Designing a minibinder for an antibiotic biosynthesis monooxygenase

A phenylalanine on a strand, beside a helical surface that mixes greasy and charged side chains, marks this site on an antibiotic biosynthesis monooxygenase from Pseudomonadota. A 90-residue minibinder meets it with a helix and a strand. All structures and outcomes here are computed, and none has been tested by experiment.

Target sequence: MTCQVILDIRVKEALLEDFRSWMRRTLPETRAYDGCNNLYIVQNQDDPLALVVIEQWDTRLKYEKYLAWRTETGVVDELVAMLDGEPTFRFFDYFGV

Starting binder: DDDDDDVEVTVTLEIEKRNENGTFTFTLNAQLVIDEDDREKLPGFIFSIQMFVRKEASGSTSVNIRIIIEEEDGKVIVRIDVTAEANLNQ

Each variant carries one substitution in the binder and is compared with the parent, the best design so far.

1. Problem: Binder I65, on the strand, packs against target E72. What does I65->V do? Solution: The variant ranks far worse, and the model finds no reliable pose for it. Valine is only one carbon smaller, and the contacts do not explain so large a drop.

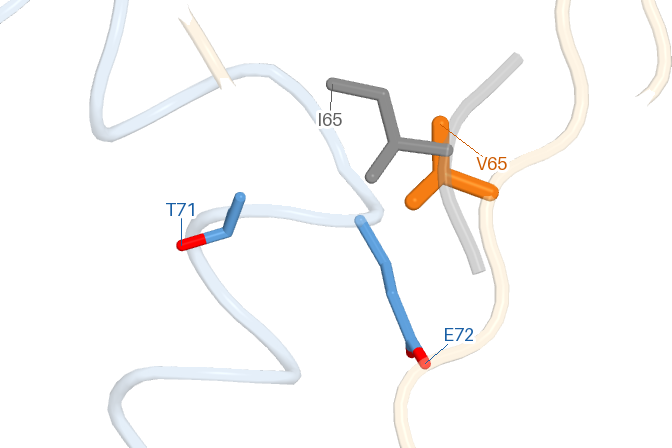
I65->V near target T71 and E72, with the old side chain gray, the new one orange and target residues blue. The close-ups each come from a single predicted structure, whose polar contacts are dashed; the text counts only contacts that most of the models share.

2. Problem: Binder R66, also on the strand, only grazes target E72. How does R66->L fare? Solution: Predicted binding is weaker. Leucine grazes E72 too, so the loss may come from removing a positive charge near that acid.

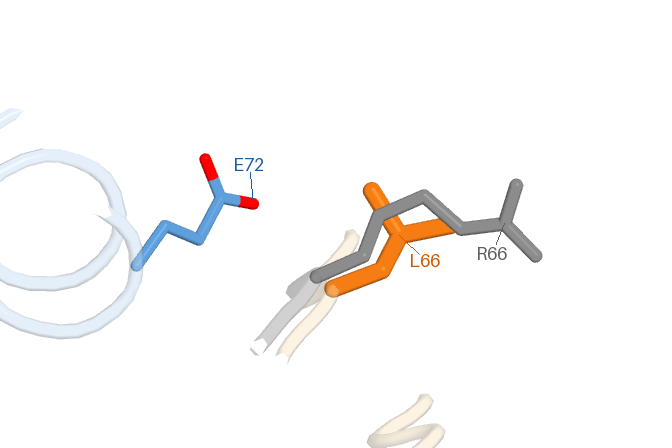
R66->L beside target E72.

3. Problem: Binder R54, on the helix, forms a salt bridge with target D77. What follows from R54->L? Solution: The variant is much less likely to bind, by the model, and has no dependable pose. Leucine cannot pair with a carboxylate, which suggests that the bridge helps anchor the helix.

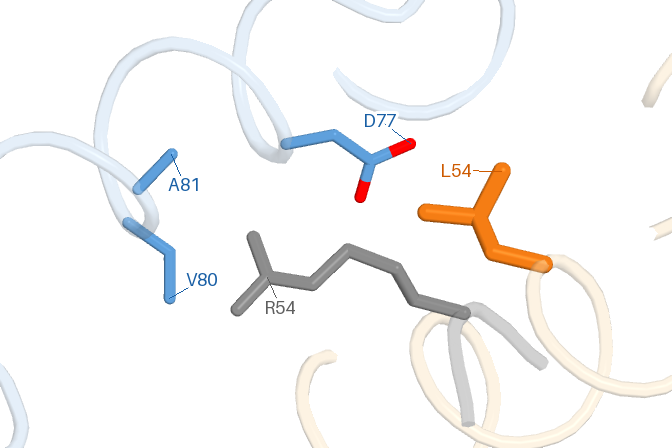
R54->L with target D77, V80 and A81.

4. Problem: R54->M puts a long, flexible side chain in place of the same arginine facing target D77. What is the result? Solution: It ranks far worse, and its placement is uncertain. Methionine has much of arginine's reach but no charge, so length alone seems insufficient.

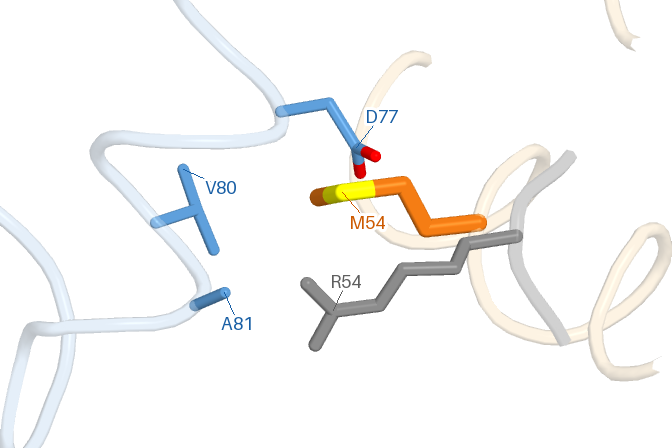
R54->M, laid onto the parent's pose, with target D77, V80 and A81.

5. Problem: Binder D6 lies in a loop and has no lasting contact with the target. What does D6->E do? Solution: The ranking is essentially unchanged, and the parent stays. Glutamate keeps the charge and likewise makes no steady contact.

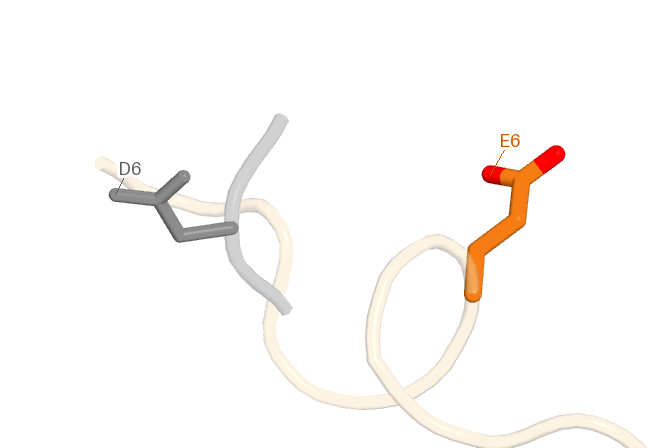
D6->E, with the old binder laid onto the new pose and no target residue near enough to draw.

6. Problem: Binder E40, on the helix, brushes target R60 and F91. How does E40->Y compare? Solution: Predicted binding is about the same, so the substitution is not kept. Tyrosine only brushes the same residues, although binder R54 now also packs on target D77. Position 40 appears too peripheral for a ring to help.

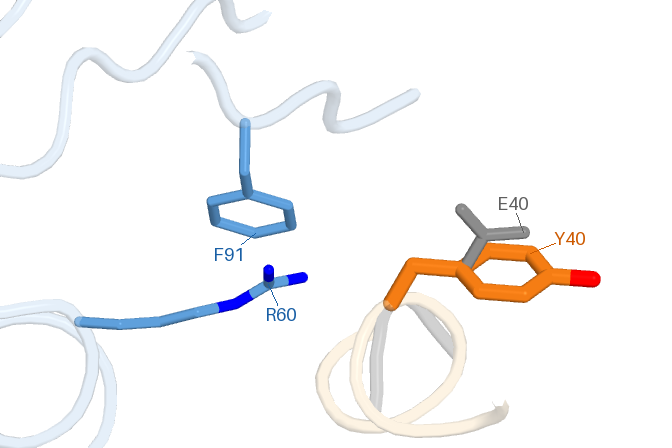
E40->Y near target R60 and F91.

7. Problem: Binder F47, on the helix, rests against target L67, V76 and F89. What happens with F47->M? Solution: The variant ranks level with the parent and is set aside. Methionine keeps target V76 and F89 and trades L67 for P87, while binder R54 adds packing on target D77. This greasy patch seems to accept a flexible hydrophobe as readily as a ring.

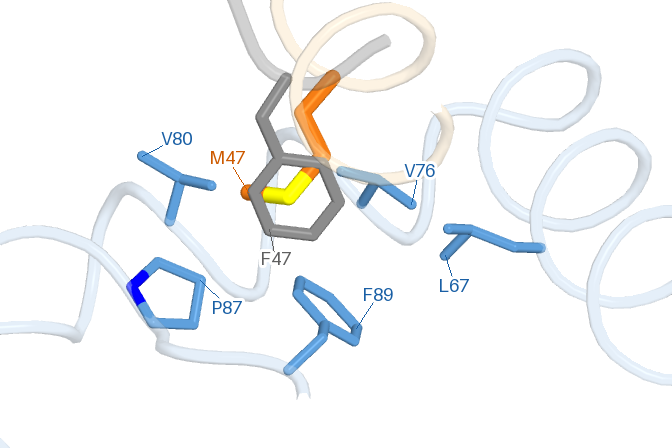
F47->M among target L67, V76, V80, P87 and F89.

8. Problem: Binder G44, on the helix, makes no consistent target contact. What does G44->Y do? Solution: The variant is expected to be a much stronger binder and becomes the parent. Tyrosine packs on target E86, T88 and F89 and hydrogen-bonds to the F89 backbone; binder R54 also gains packing on target D77. The ring probably covers surface that glycine left vacant, while its hydroxyl can engage the target strand. Replacing glycine may also steady the helix.

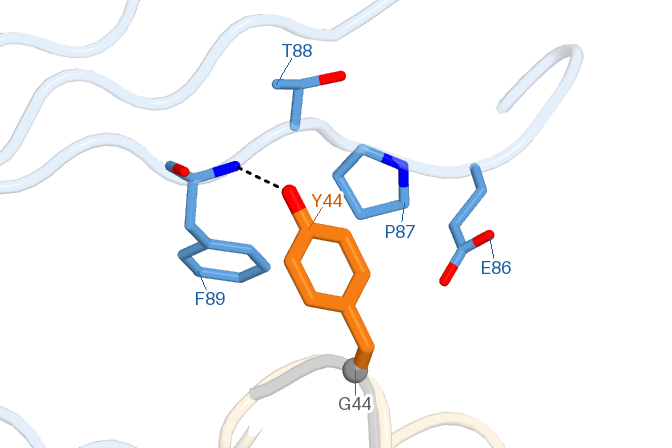
G44->Y alongside target E86, P87, T88 and F89.

9. Problem: In the parent carrying Y44, binder I65 still leans on target E72. What comes of I65->L? Solution: It ranks worse, even though leucine reaches target T71 as well as E72. One possible reason is that strands favor side chains branched at the beta carbon, which leucine is not.

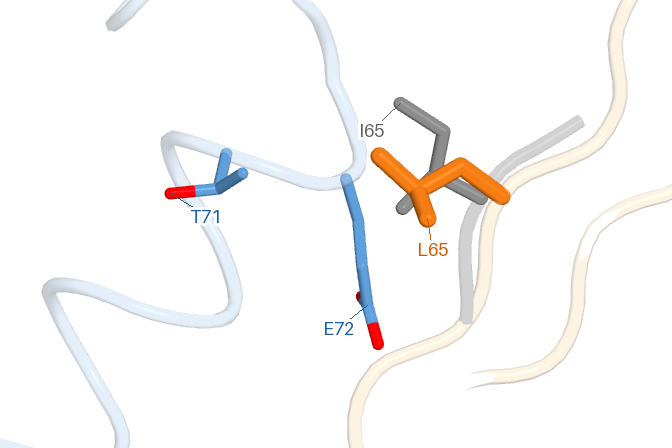
I65->L next to target T71 and E72.

10. Problem: Binder R39, on the helix, packs on target R60 and E64, salt-bridging E64 while sitting near the like charge of R60. How does R39->A fare? Solution: Predicted binding is far weaker, with no trustworthy pose. The lost bridge and packing apparently outweigh any relief from repulsion.

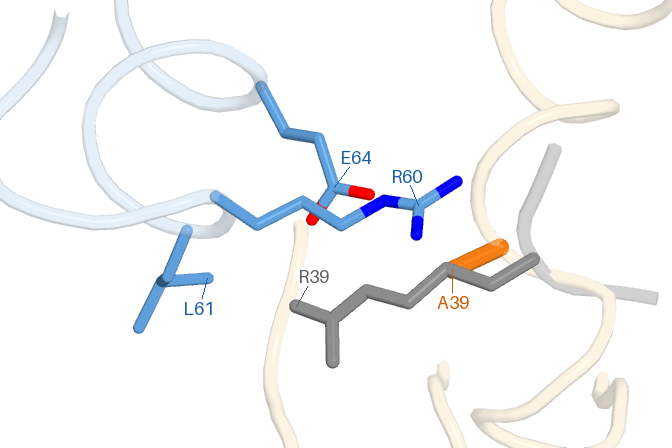
R39->A, laid onto the parent's pose, with target R60, L61 and E64.

11. Problem: Binder I67, on the strand, packs on target A68, T71 and E72, with a backbone hydrogen bond to E72. What does I67->V do? Solution: The variant ranks better and is the new parent. Valine keeps all these contacts, and the changes appear along the binder's helix. Binder I46 gains target L67, binder F47 gains target L79, and binder R54 gains target A81. Meanwhile binder P43 and F47 leave target L67, and binder Q50 stops packing on target T71. The smaller side chain may let the helix settle more favorably.

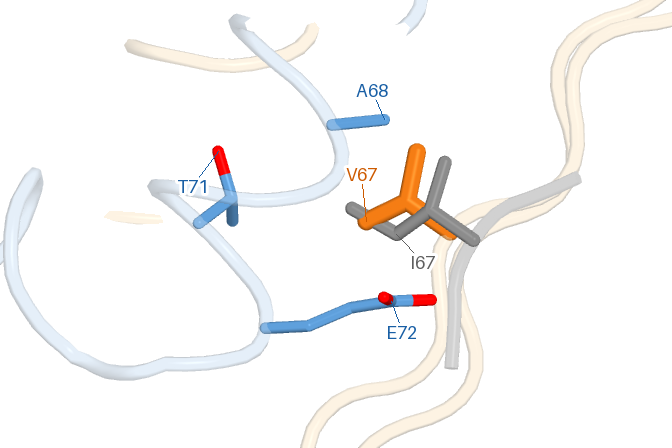
I67->V against target A68, T71 and E72.

12. Problem: In the parent with Y44/V67, binder R54 bridges to target D77 and packs on A81. What follows from R54->Y? Solution: The model rates binding as much less likely. Tyrosine packs on D77 without a salt bridge, and new packing by binder P43, I65 and I69 does not compensate. As with leucine and methionine, the missing positive charge is the likely cause.

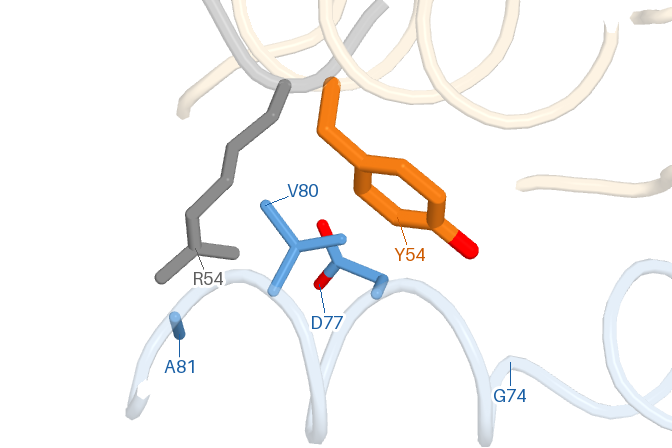
R54->Y with target G74, D77, V80 and A81.

13. Problem: Binder L42, on the helix, lies against target E64. How does L42->V compare? Solution: A weaker binder is expected. Valine still touches E64, and binder I69 gains target A68, so the contacts offer little explanation. Valine's poorer fit to helices may be responsible.

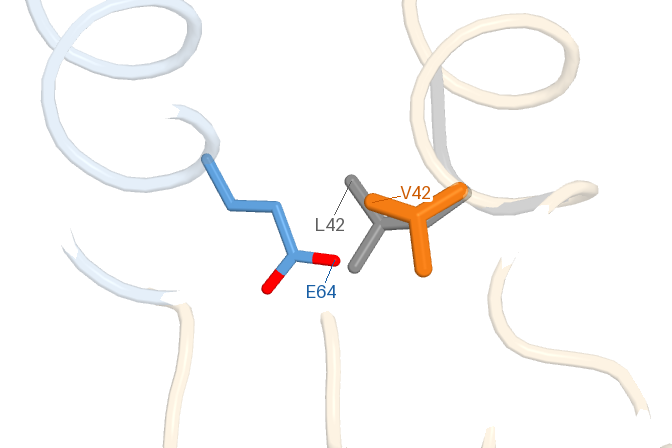
L42->V beside target E64.

14. Problem: Binder P43, on the helix, packs against target F89 and F91. What happens with P43->F? Solution: The variant ranks far worse. Phenylalanine keeps both partners and adds target Y63, E64 and L67, yet a wider footprint need not be a better fit. The ring may crowd a space suited to proline, or the helix may depend on proline's rigidity.

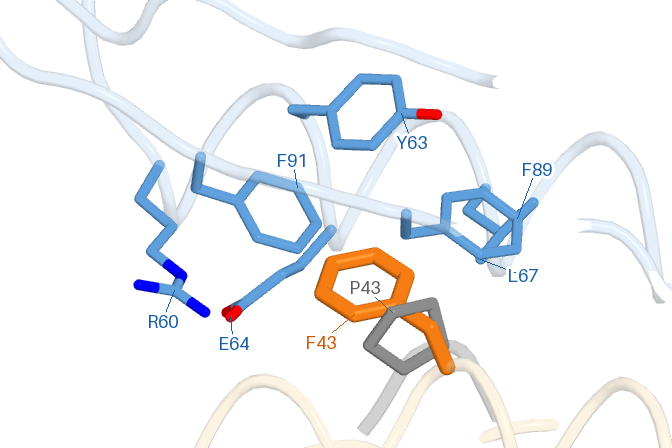
P43->F among target R60, Y63, E64, L67, F89 and F91.

15. Problem: Binder I65 now only skims target T71 and E72. What does I65->V do in this parent? Solution: Predicted binding barely moves, and the parent stays. Valine packs on both residues. The same substitution ranked far worse in the starting design, so Y44/V67 may make the interface more tolerant, though neither can be credited alone.

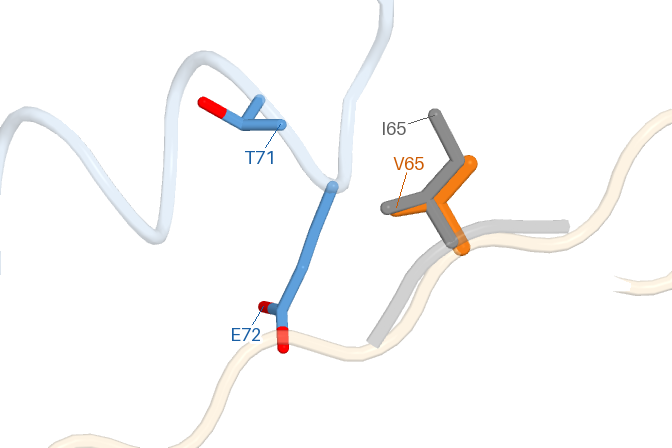
I65->V in the later parent, near target T71 and E72.

16. Problem: Binder V63, on the strand, has no persistent target contact. What comes of V63->L? Solution: Predicted binding is much weaker. Leucine makes no steady contact either, but the interface shifts. Binder P43 and F47 regain target L67, and binder I65 packs on target E72. Binder I46, F47 and Q50 lose target L67, L79 and V76, respectively. This partly reverses the rearrangement seen with I67->V, perhaps by disturbing the binder's own packing.

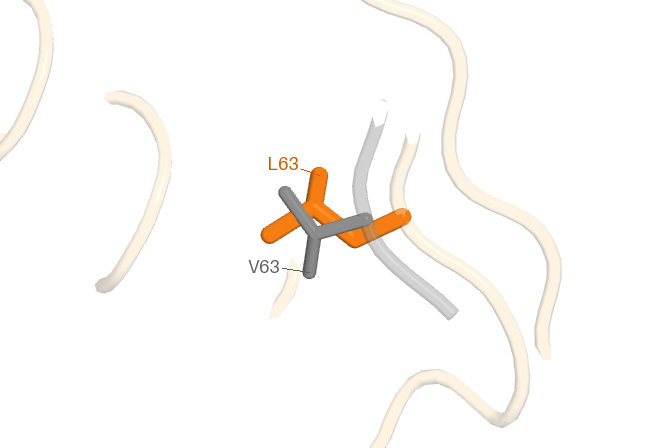
V63->L, with no target residue close enough to show.

The best design carries G44->Y/I67->V. It ranks far better than the start, and its predicted interface is confident.

Final binder: DDDDDDVEVTVTLEIEKRNENGTFTFTLNAQLVIDEDDREKLPYFIFSIQMFVRKEASGSTSVNIRVIIEEEDGKVIVRIDVTAEANLNQ

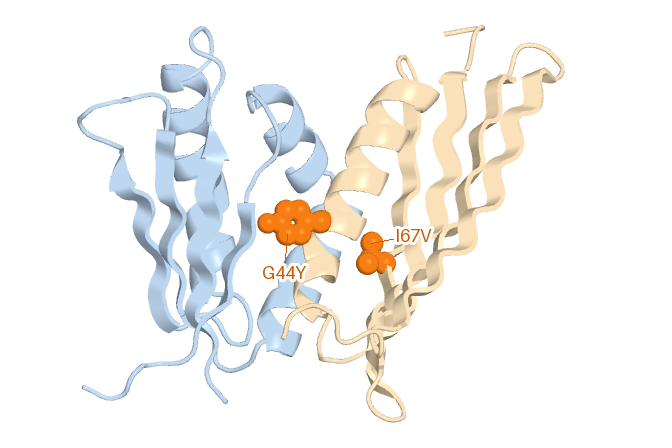
The final complex, with the target pale blue, the binder pale orange and the side chains that differ from the start as orange spheres.

The predictions favor a binder helix held at both ends by arginines, with R39 pairing with target E64 and R54 with target D77. Between them, they favor leucine at 42, compact proline at 43 against target F89 and F91, and tyrosine at 44 to cover target T88 and F89 and bond to the F89 backbone. Position 47 suits a sizable hydrophobe facing target V76 and F89. Binder I46 and M51 add greasy packing and Q50 hydrogen-bonds to target D77, though these were never varied.

On the binder's strand, the model prefers valine at 67 against target A68, T71 and E72, with the backbone bond to E72 intact. It disfavors uncharged replacements for the anchoring arginines, phenylalanine at 43, valine at 42, and leucine at 63, 65 or 66.